Scientist: This site mixes aromatic and aliphatic side chains with acids, histidines and exposed backbone. How does a binder cover the greasy parts while satisfying the polar ones? The target is a putative bacterial pterin-4-alpha-carbinolamine dehydratase, and the binder is an 84-residue miniprotein.

Target: MADKMDARQIKEALASLPGWRLNEAYTGIKGDKSPHDAIERAFDFPDFSAAWGFMNRCALEAEKGDHHPDWSNCYNQVVVRLTTHHCGGVSELDFALARRMNAFCNQR

Starting binder: SEEDKKEYKKLLYQLIFILQMIELFGQNPIDLKENPEKYPDPEKDKKGMKEQGKILGKNLKIMFKRLGEKIKKFIKKVKKKKKQ

Co-folded model of the target and the binder:
């Protein structure tokens, strides 16, 4: 059970997480009535195959951890947004997955 | 129960994620067809789509099978509670 992080906790965690930023206005796919916190990063790859290789690896990791991203893709770009819906904001689950995604991005 | 509602929502989010993967992948062949100028080497990209599509297909089978097993367990648990 993951607890909602406050702005100070998020800022401290982001300091060691390259490429990610806080989005305080995330509304999700369904369009929540109130925006809430998410962390997000855009990943750029050399081509389609690299982008989808990354997405396919991340999908299995998300499945294993039962914690899934809200993401989009256009050719070589993947935009990822992470939030924990049941707490209404960002939790350590989001940072754990973000760290794994950064690791996958660096491994090619 | 509240536990059952949480489990139901977890299963729903898992299904949505799987469907999102299909939607996101499928947009790329359409984009290539409609906006070919964006793709400097379209034969390479078509080959990559075929290769990554095979991997996605394999992963989708795994994810759907796992979701199906979770749904069966959830339904069985709820039926057992109603019997009492």
């Amino acid at each position: 059970m993951a607890d909602k992080m406050d702005a100070r906790q998020i800022k401290e965690a982001l300091a060691s997480l390259p490429g990610w930023r806080l989005n305080e206005a995330y509304t999700g796919i369904k369009g929540d009535k109130s925006p809430h916190d998410a962390i997000e990063r855009a990943f750029d790859f050399p081509d389609f195959s690299a982008a989808w290789g990354f997405m396919n690896r991340c999908a299995l990791e998300a499945e294993k951890g039962d914690h899934h991203p809200d993401w989009s893709n256009c050719y070589n770009q993947v935009v990822v947004r992470l939030t924990t819906h049941h707490c209404g904001g960002v939790s350590e689950l989001d940072f754990a997955l973000a760290r794994r995604m950064n690791a996958f991005c660096n491994q090619r | 129960s509240e536990e059952d509602k949480k489990e139901y929502k977890k299963l729903l989010y898992q299904l949505i994620f799987i469907l999102q993967m299909i939607e996101l992948f499928g947009q790329n062949p359409i984009d290539l067809k409609e906006n070919p100028e964006k793709y400097p080497d379209p034969e390479k990209d078509k080959k990559g789509m075929k290769e990554q599509g095979k991997i996605l297909g394999k992963n989708l089978k795994i994810m759907f099978k796992r979701l199906g097993e979770k749904i069966k367990k959830f339904i069985k648990k709820v039926k057992k509670k109603k019997k009492q």

Colleague: The structures and binding effects here all come from computation, not experiment. The binder presents two helices. In the first, Phe17, Met21, Leu24 and Phe25 cover a target surface that includes Phe48, Trp52 and Trp71. The second runs past the target's Trp52 and Asn56 toward its Glu63 and Asp66. Each variant is compared with the template, the best design so far.

Scientist: What happens with K6R and Y13R, in the first helix?

Colleague: Predicted binding is improved, and this becomes the template. Lys6 has no steady contact, whereas Arg6 grazes the target's His86. Arg13 lies against the target's His85, as tyrosine did. Arginine's reach and flat guanidinium group may suit these histidines, but neither replacement can be credited alone.

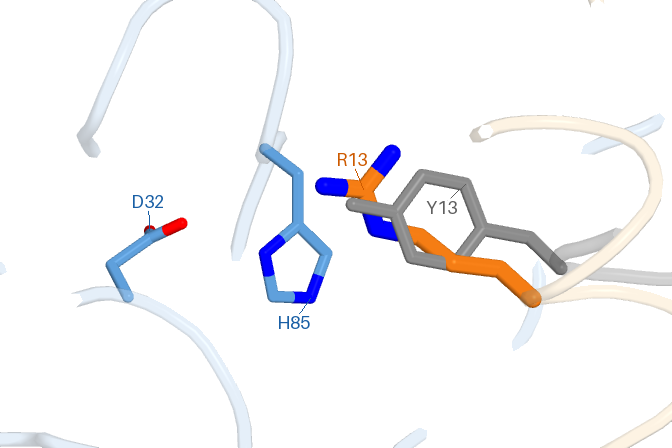
Y13R near the target's Asp32 and His85, with the old side chain gray, the new one orange and target residues blue. Dashes in these pictures mark polar contacts in a single prediction; the text counts only contacts that most of the models share.

Scientist: And Y8F with R66S?

Colleague: Predicted binding is unchanged, so the template stays. Neither ring at position 8 steadily touches the target. In the second helix, Ser66 gives up arginine's salt bridges to the target's Glu63 and Asp66 but hydrogen bonds to Glu63. Those bridges appear dispensable.

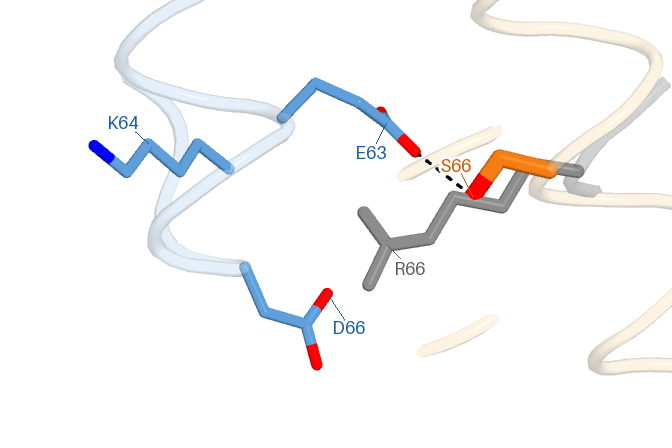
R66S beside the target's Glu63, Lys64 and Asp66.

Scientist: How does Q14S with P29V fare?

Colleague: It is expected to be a stronger binder, and both replacements are kept. Gln14 rests on the target's His68, while serine only brushes His68 and Glu63. Position 29 has no steady contact either way. Valine might make the first helix more regular than proline does, but the local contacts don't explain the gain.

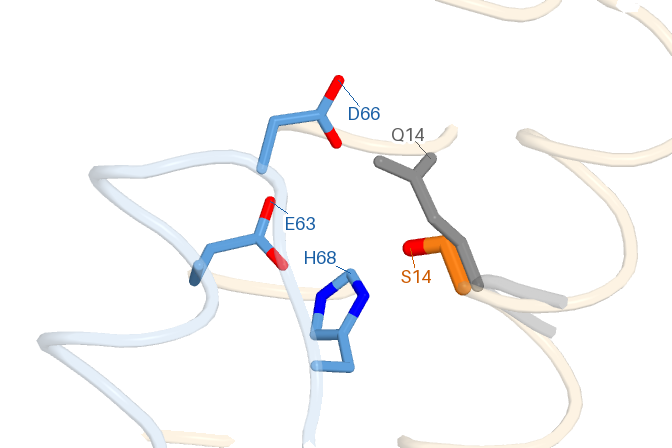
Q14S with the target's Glu63, Asp66 and His68.

Scientist: What about F25Y and M49L?

Colleague: Predicted binding is reduced, and the pair is dropped. Phe25 touches both Phe48 and Trp52 of the target, whereas tyrosine keeps only Trp52. Leu49 meets that Phe48 just as methionine does. The added hydroxyl may sit poorly among these rings, though leucine could share the blame.

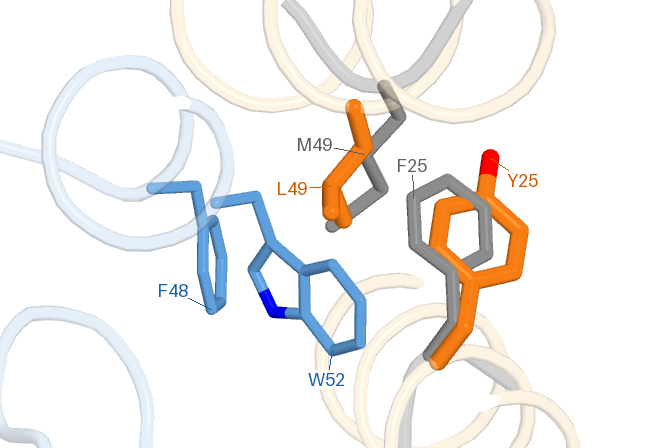
F25Y and M49L against the target's Phe48 and Trp52.

Scientist: Suppose L24A comes with D45N.

Colleague: The prediction shows no real change, and the template stands. Alanine still reaches the target's Trp52. At position 45 in the second helix, asparagine preserves aspartate's packing and hydrogen bond with the target's Tyr75, suggesting that the negative charge is unnecessary.

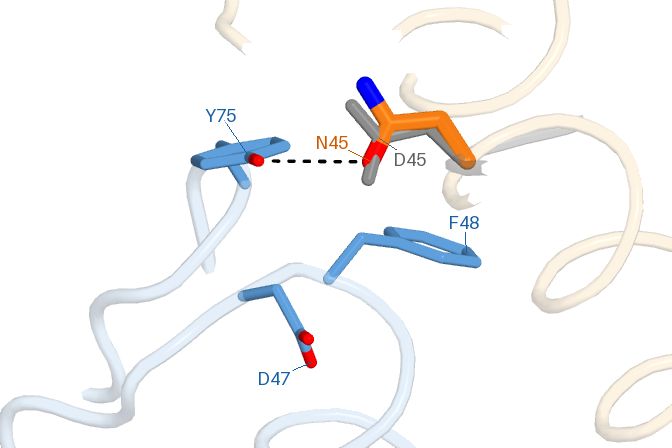
D45N near the target's Asp47, Phe48 and Tyr75.

Scientist: And L24I with R66F?

Colleague: A weaker binder is expected, so neither is kept. Ile24 adds the target's Met55 and Asn73 to its Trp52 contact. Phe66 lies against the target's Glu63 and Lys64, without arginine's salt bridge or hydrogen bond. An aromatic ring may suit that charged patch poorly, or isoleucine's branching may strain the helix.

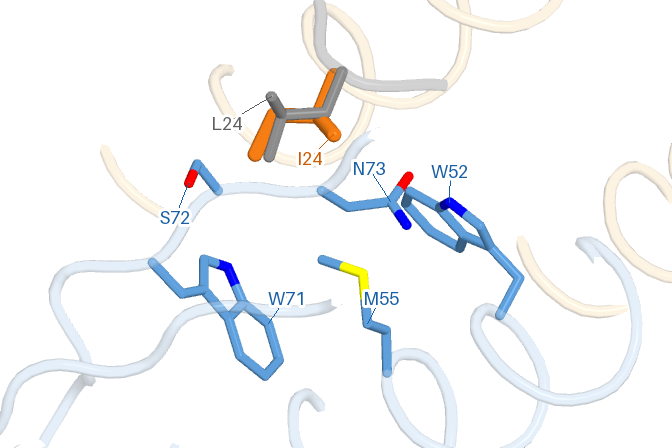
L24I among the target's Trp52, Met55, Trp71, Ser72 and Asn73.

Scientist: What do L24E and N59F do?

Colleague: Predicted binding is sharply reduced, and the template is retained. Glu24 leaves the target's Trp52 for Ser72 and a hydrogen bond to the Asn73 backbone. In the second helix, Phe59 trades asparagine's bond to the target's Asn56 backbone for contact with Ala59 and Leu60. Burying a carboxylate is probably costly, but the new ring's bulk may also matter.

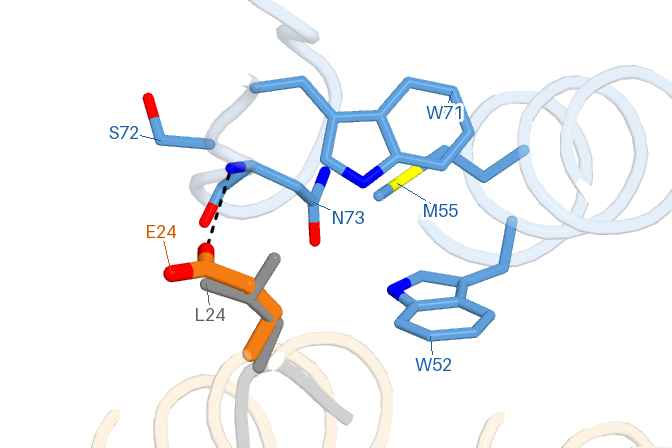
L24E with the target's Trp52, Met55, Trp71, Ser72 and Asn73.

Scientist: How about I18K and Q20N, both in the first helix?

Colleague: Together they improve predicted binding and join the template. Ile18 has no steady partner, but lysine forms a salt bridge with the target's Glu63. The shorter Asn20 keeps glutamine's hydrogen bond to the target's Trp71 backbone, and the binder's Lys10 now touches the target's Asp66. Charge pairing is a plausible reason, although its effect isn't isolated.

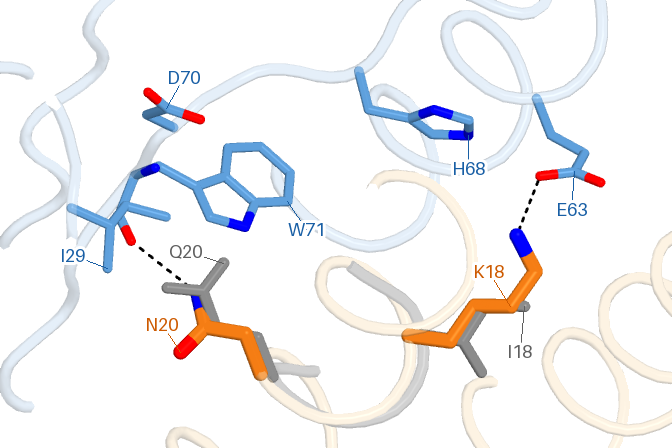
Q20N and I18K with the target's Ile29, Glu63, His68, Asp70 and Trp71.

Scientist: What comes of D45L and L56E, in the second helix?

Colleague: This is expected to be a far weaker binder, and it is discarded. No reliable bound arrangement emerges, so the new contacts are unknown. In the template, Asp45 hydrogen bonds to the target's Tyr75 and Leu56 sits against its Trp52. Leucine cannot make that bond, and glutamate would put a charge beside the indole ring.

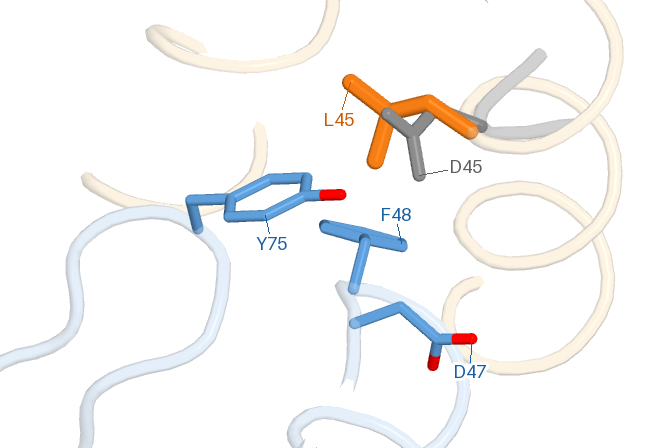
D45L, with the variant laid onto the template's pose, near the target's Asp47, Phe48 and Tyr75.

Scientist: And two tyrosines, L24Y and M49Y?

Colleague: Predicted binding is about the same, and neither is adopted. Tyr24 loses the target's Trp52, keeps Ser72 and gains Asn73, while Tyr49 takes over methionine's contact with the target's Phe48. Both positions seem to have room for a ring.

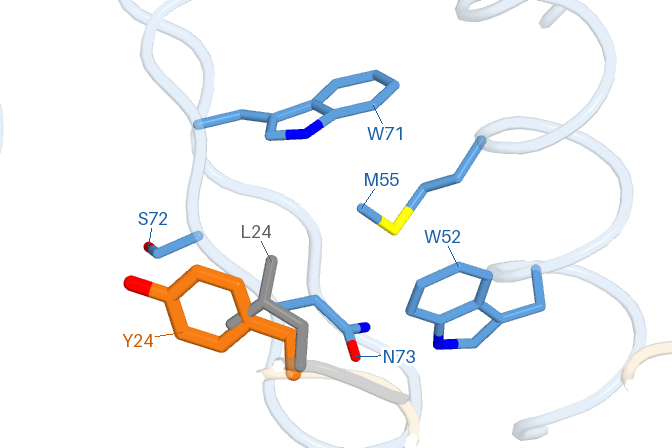
L24Y beside the target's Trp52, Met55, Trp71, Ser72 and Asn73.

Scientist: What about Q52L with L56F?

Colleague: Predicted binding is greatly reduced, so the template stays. The binder's Gln52 lies on the target's Trp52 and hydrogen bonds to its Asn56 and Gly53 backbone. Leucine loses all of that, touching the target's Phe48 and Ser49 instead. Phe56 still meets Trp52. Lost hydrogen bonds, crowding by the larger ring, or both could be responsible.

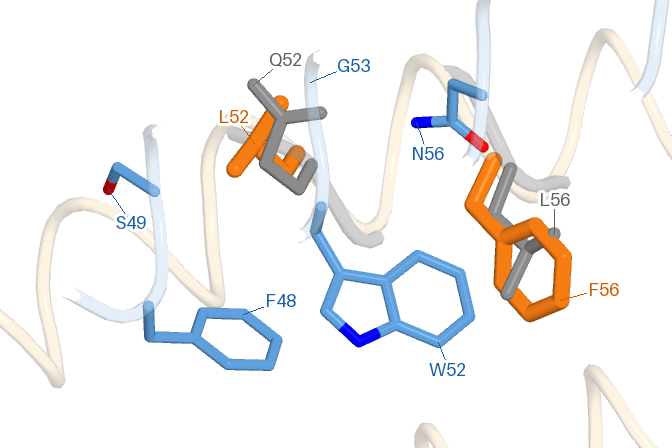
Q52L and L56F with the target's Phe48, Ser49, Trp52, Gly53 and Asn56.

Scientist: How do G48L and N59I compare?

Colleague: They leave predicted binding unchanged and aren't carried forward. Like glycine, the binder's Leu48 only skims the target's Ser49. Ile59 retains asparagine's contact with the target's Leu60 and adds Asn56, so this position apparently need not be polar.

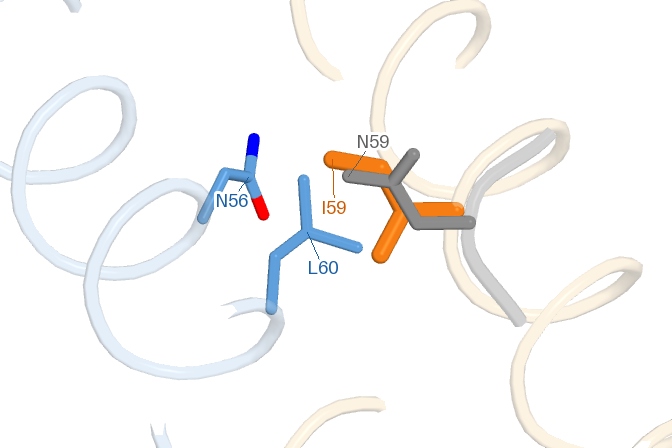
N59I against the target's Asn56 and Leu60.

Scientist: And L24M with R66V?

Colleague: The variant is expected to bind about as well as the template, which remains. Flexible Met24 extends beyond the target's Trp52 and Ser72 to Met55, Trp71 and Asn73, while Val66 loses arginine's hold on the target's Glu63. The effects may cancel, or both may be small.

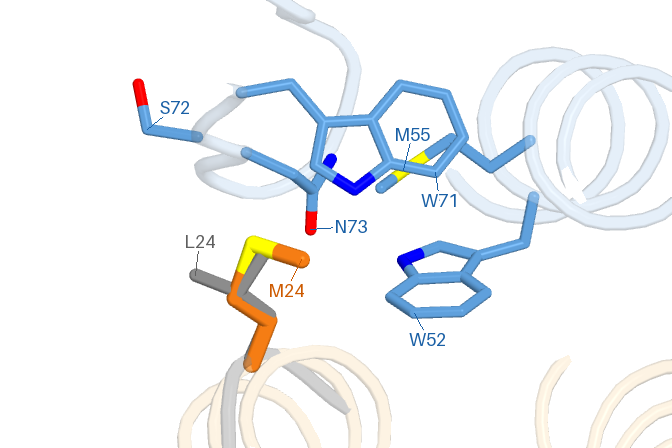
L24M amid the target's Trp52, Met55, Trp71, Ser72 and Asn73.

Scientist: What happens with L24F and D45T?

Colleague: Predicted binding is essentially unchanged, and so is the template. Phe24 keeps leucine's contacts and adds the target's Trp71, though the binder's Asn20 loses its bond to that residue's backbone. Thr45 exchanges the target's Tyr75 for Phe48, so the Tyr75 hydrogen bond seems not to be essential.

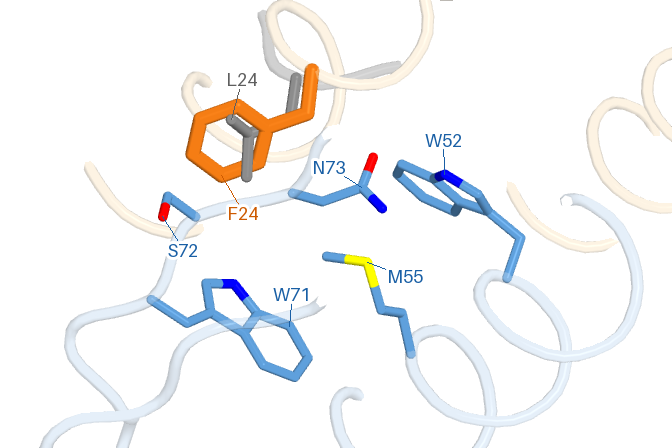
L24F near the target's Trp52, Met55, Trp71, Ser72 and Asn73.

Scientist: What about R6K with L56K?

Colleague: A much weaker binder is expected, and both are rejected. The complex is too uncertain to assign new contacts. In the template, Arg6 touches the target's Met1 and His86, and Leu56 its Trp52. Since the starting design docks with Lys6, suspicion falls mainly on placing a charge at position 56, beside the tryptophan.

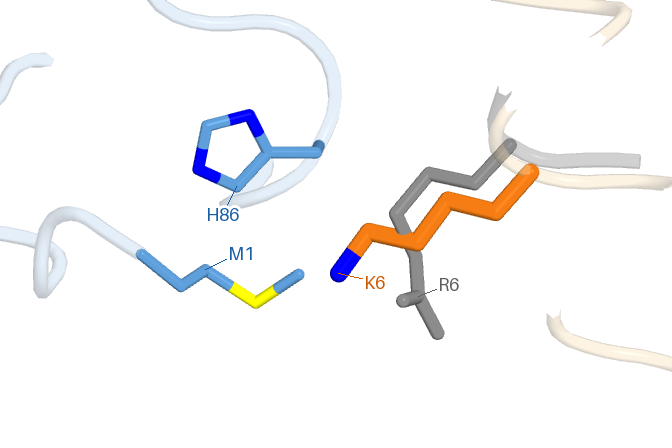
R6K, with the variant laid onto the template's pose, near the target's Met1 and His86.

Scientist: And N20D with R66G?

Colleague: Predicted binding holds level, so the template stays. Asp20 lacks asparagine's hydrogen bond to the target's Trp71 backbone and only grazes Ile29 and Trp71. Gly66 has no steady contact. Neither original side chain appears essential.

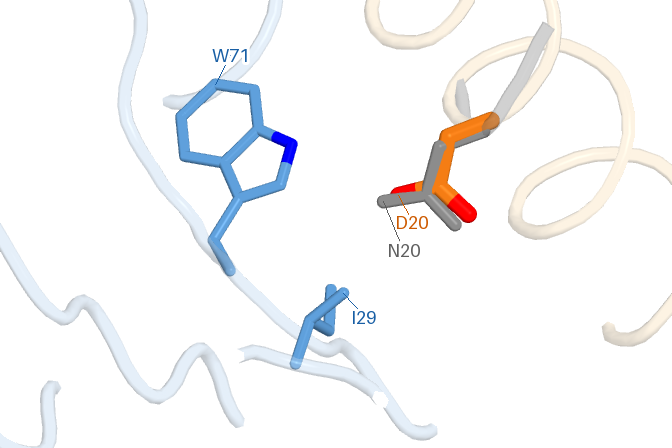
N20D beside the target's Ile29 and Trp71.

Scientist: How does F17V with D45I fare?

Colleague: Predicted binding is severely reduced, and the pair is set aside. Phe17 nestles among the target's Ala59, His68, Pro69 and Trp71, whereas valine makes no steady contact. Position 45 moves from the target's Tyr75 to Glu63, across the site, implying a different docking arrangement. Losing the ring may remove an anchor, though isoleucine could contribute.

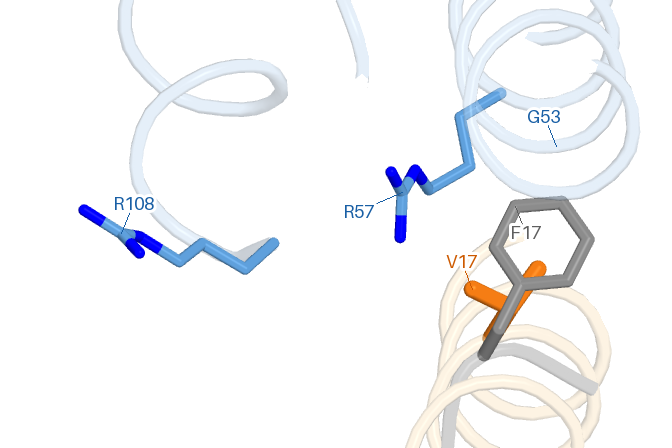
F17V, with the old binder laid onto the new pose, near the target's Gly53, Arg57 and Arg108.

Scientist: Which design comes out best overall?

Colleague: The one carrying K6R, Y13R, Q14S, I18K, Q20N and P29V. It is expected to be a far stronger binder than the start, and its interface is modelled with confidence.

Final binder: SEEDKREYKKLLRSLIFKLNMIELFGQNVIDLKENPEKYPDPEKDKKGMKEQGKILGKNLKIMFKRLGEKIKKFIKKVKKKKKQ

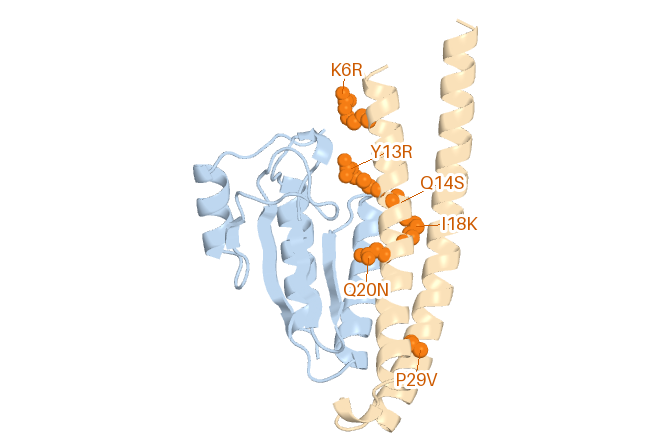
The whole final complex, with the target pale blue, the binder pale orange and side chains that differ from the start as orange spheres.

Scientist: So what does this target want from a binder?

Colleague: The predictions favor a nonpolar center with polar and charged residues around it, although paired replacements make individual roles inferences. The binder's Phe17, Met21, Phe25 and Leu56 cover the target's aromatic surface, and Gln52 supplies hydrogen bonds beside it. Keep a ring at 17, a hydrogen-bonding side chain at 52 and leucine at 56, where every variant with a replacement has much weaker predicted binding.

Around that center, the favored design sets Arg6 and Arg13 against the target's histidines, and Lys10 and Lys18 against its Asp66 and Glu63. Binder position 24 accepts uncharged side chains of many sizes, position 45 tolerates small polar ones, and position 66 can be small.

The predictions argue against charges at 24 or 56 and, more tentatively, against tyrosine at 25, leucine or isoleucine at 45, and phenylalanine at 59 or 66. Extra contacts alone do not reliably improve predicted binding.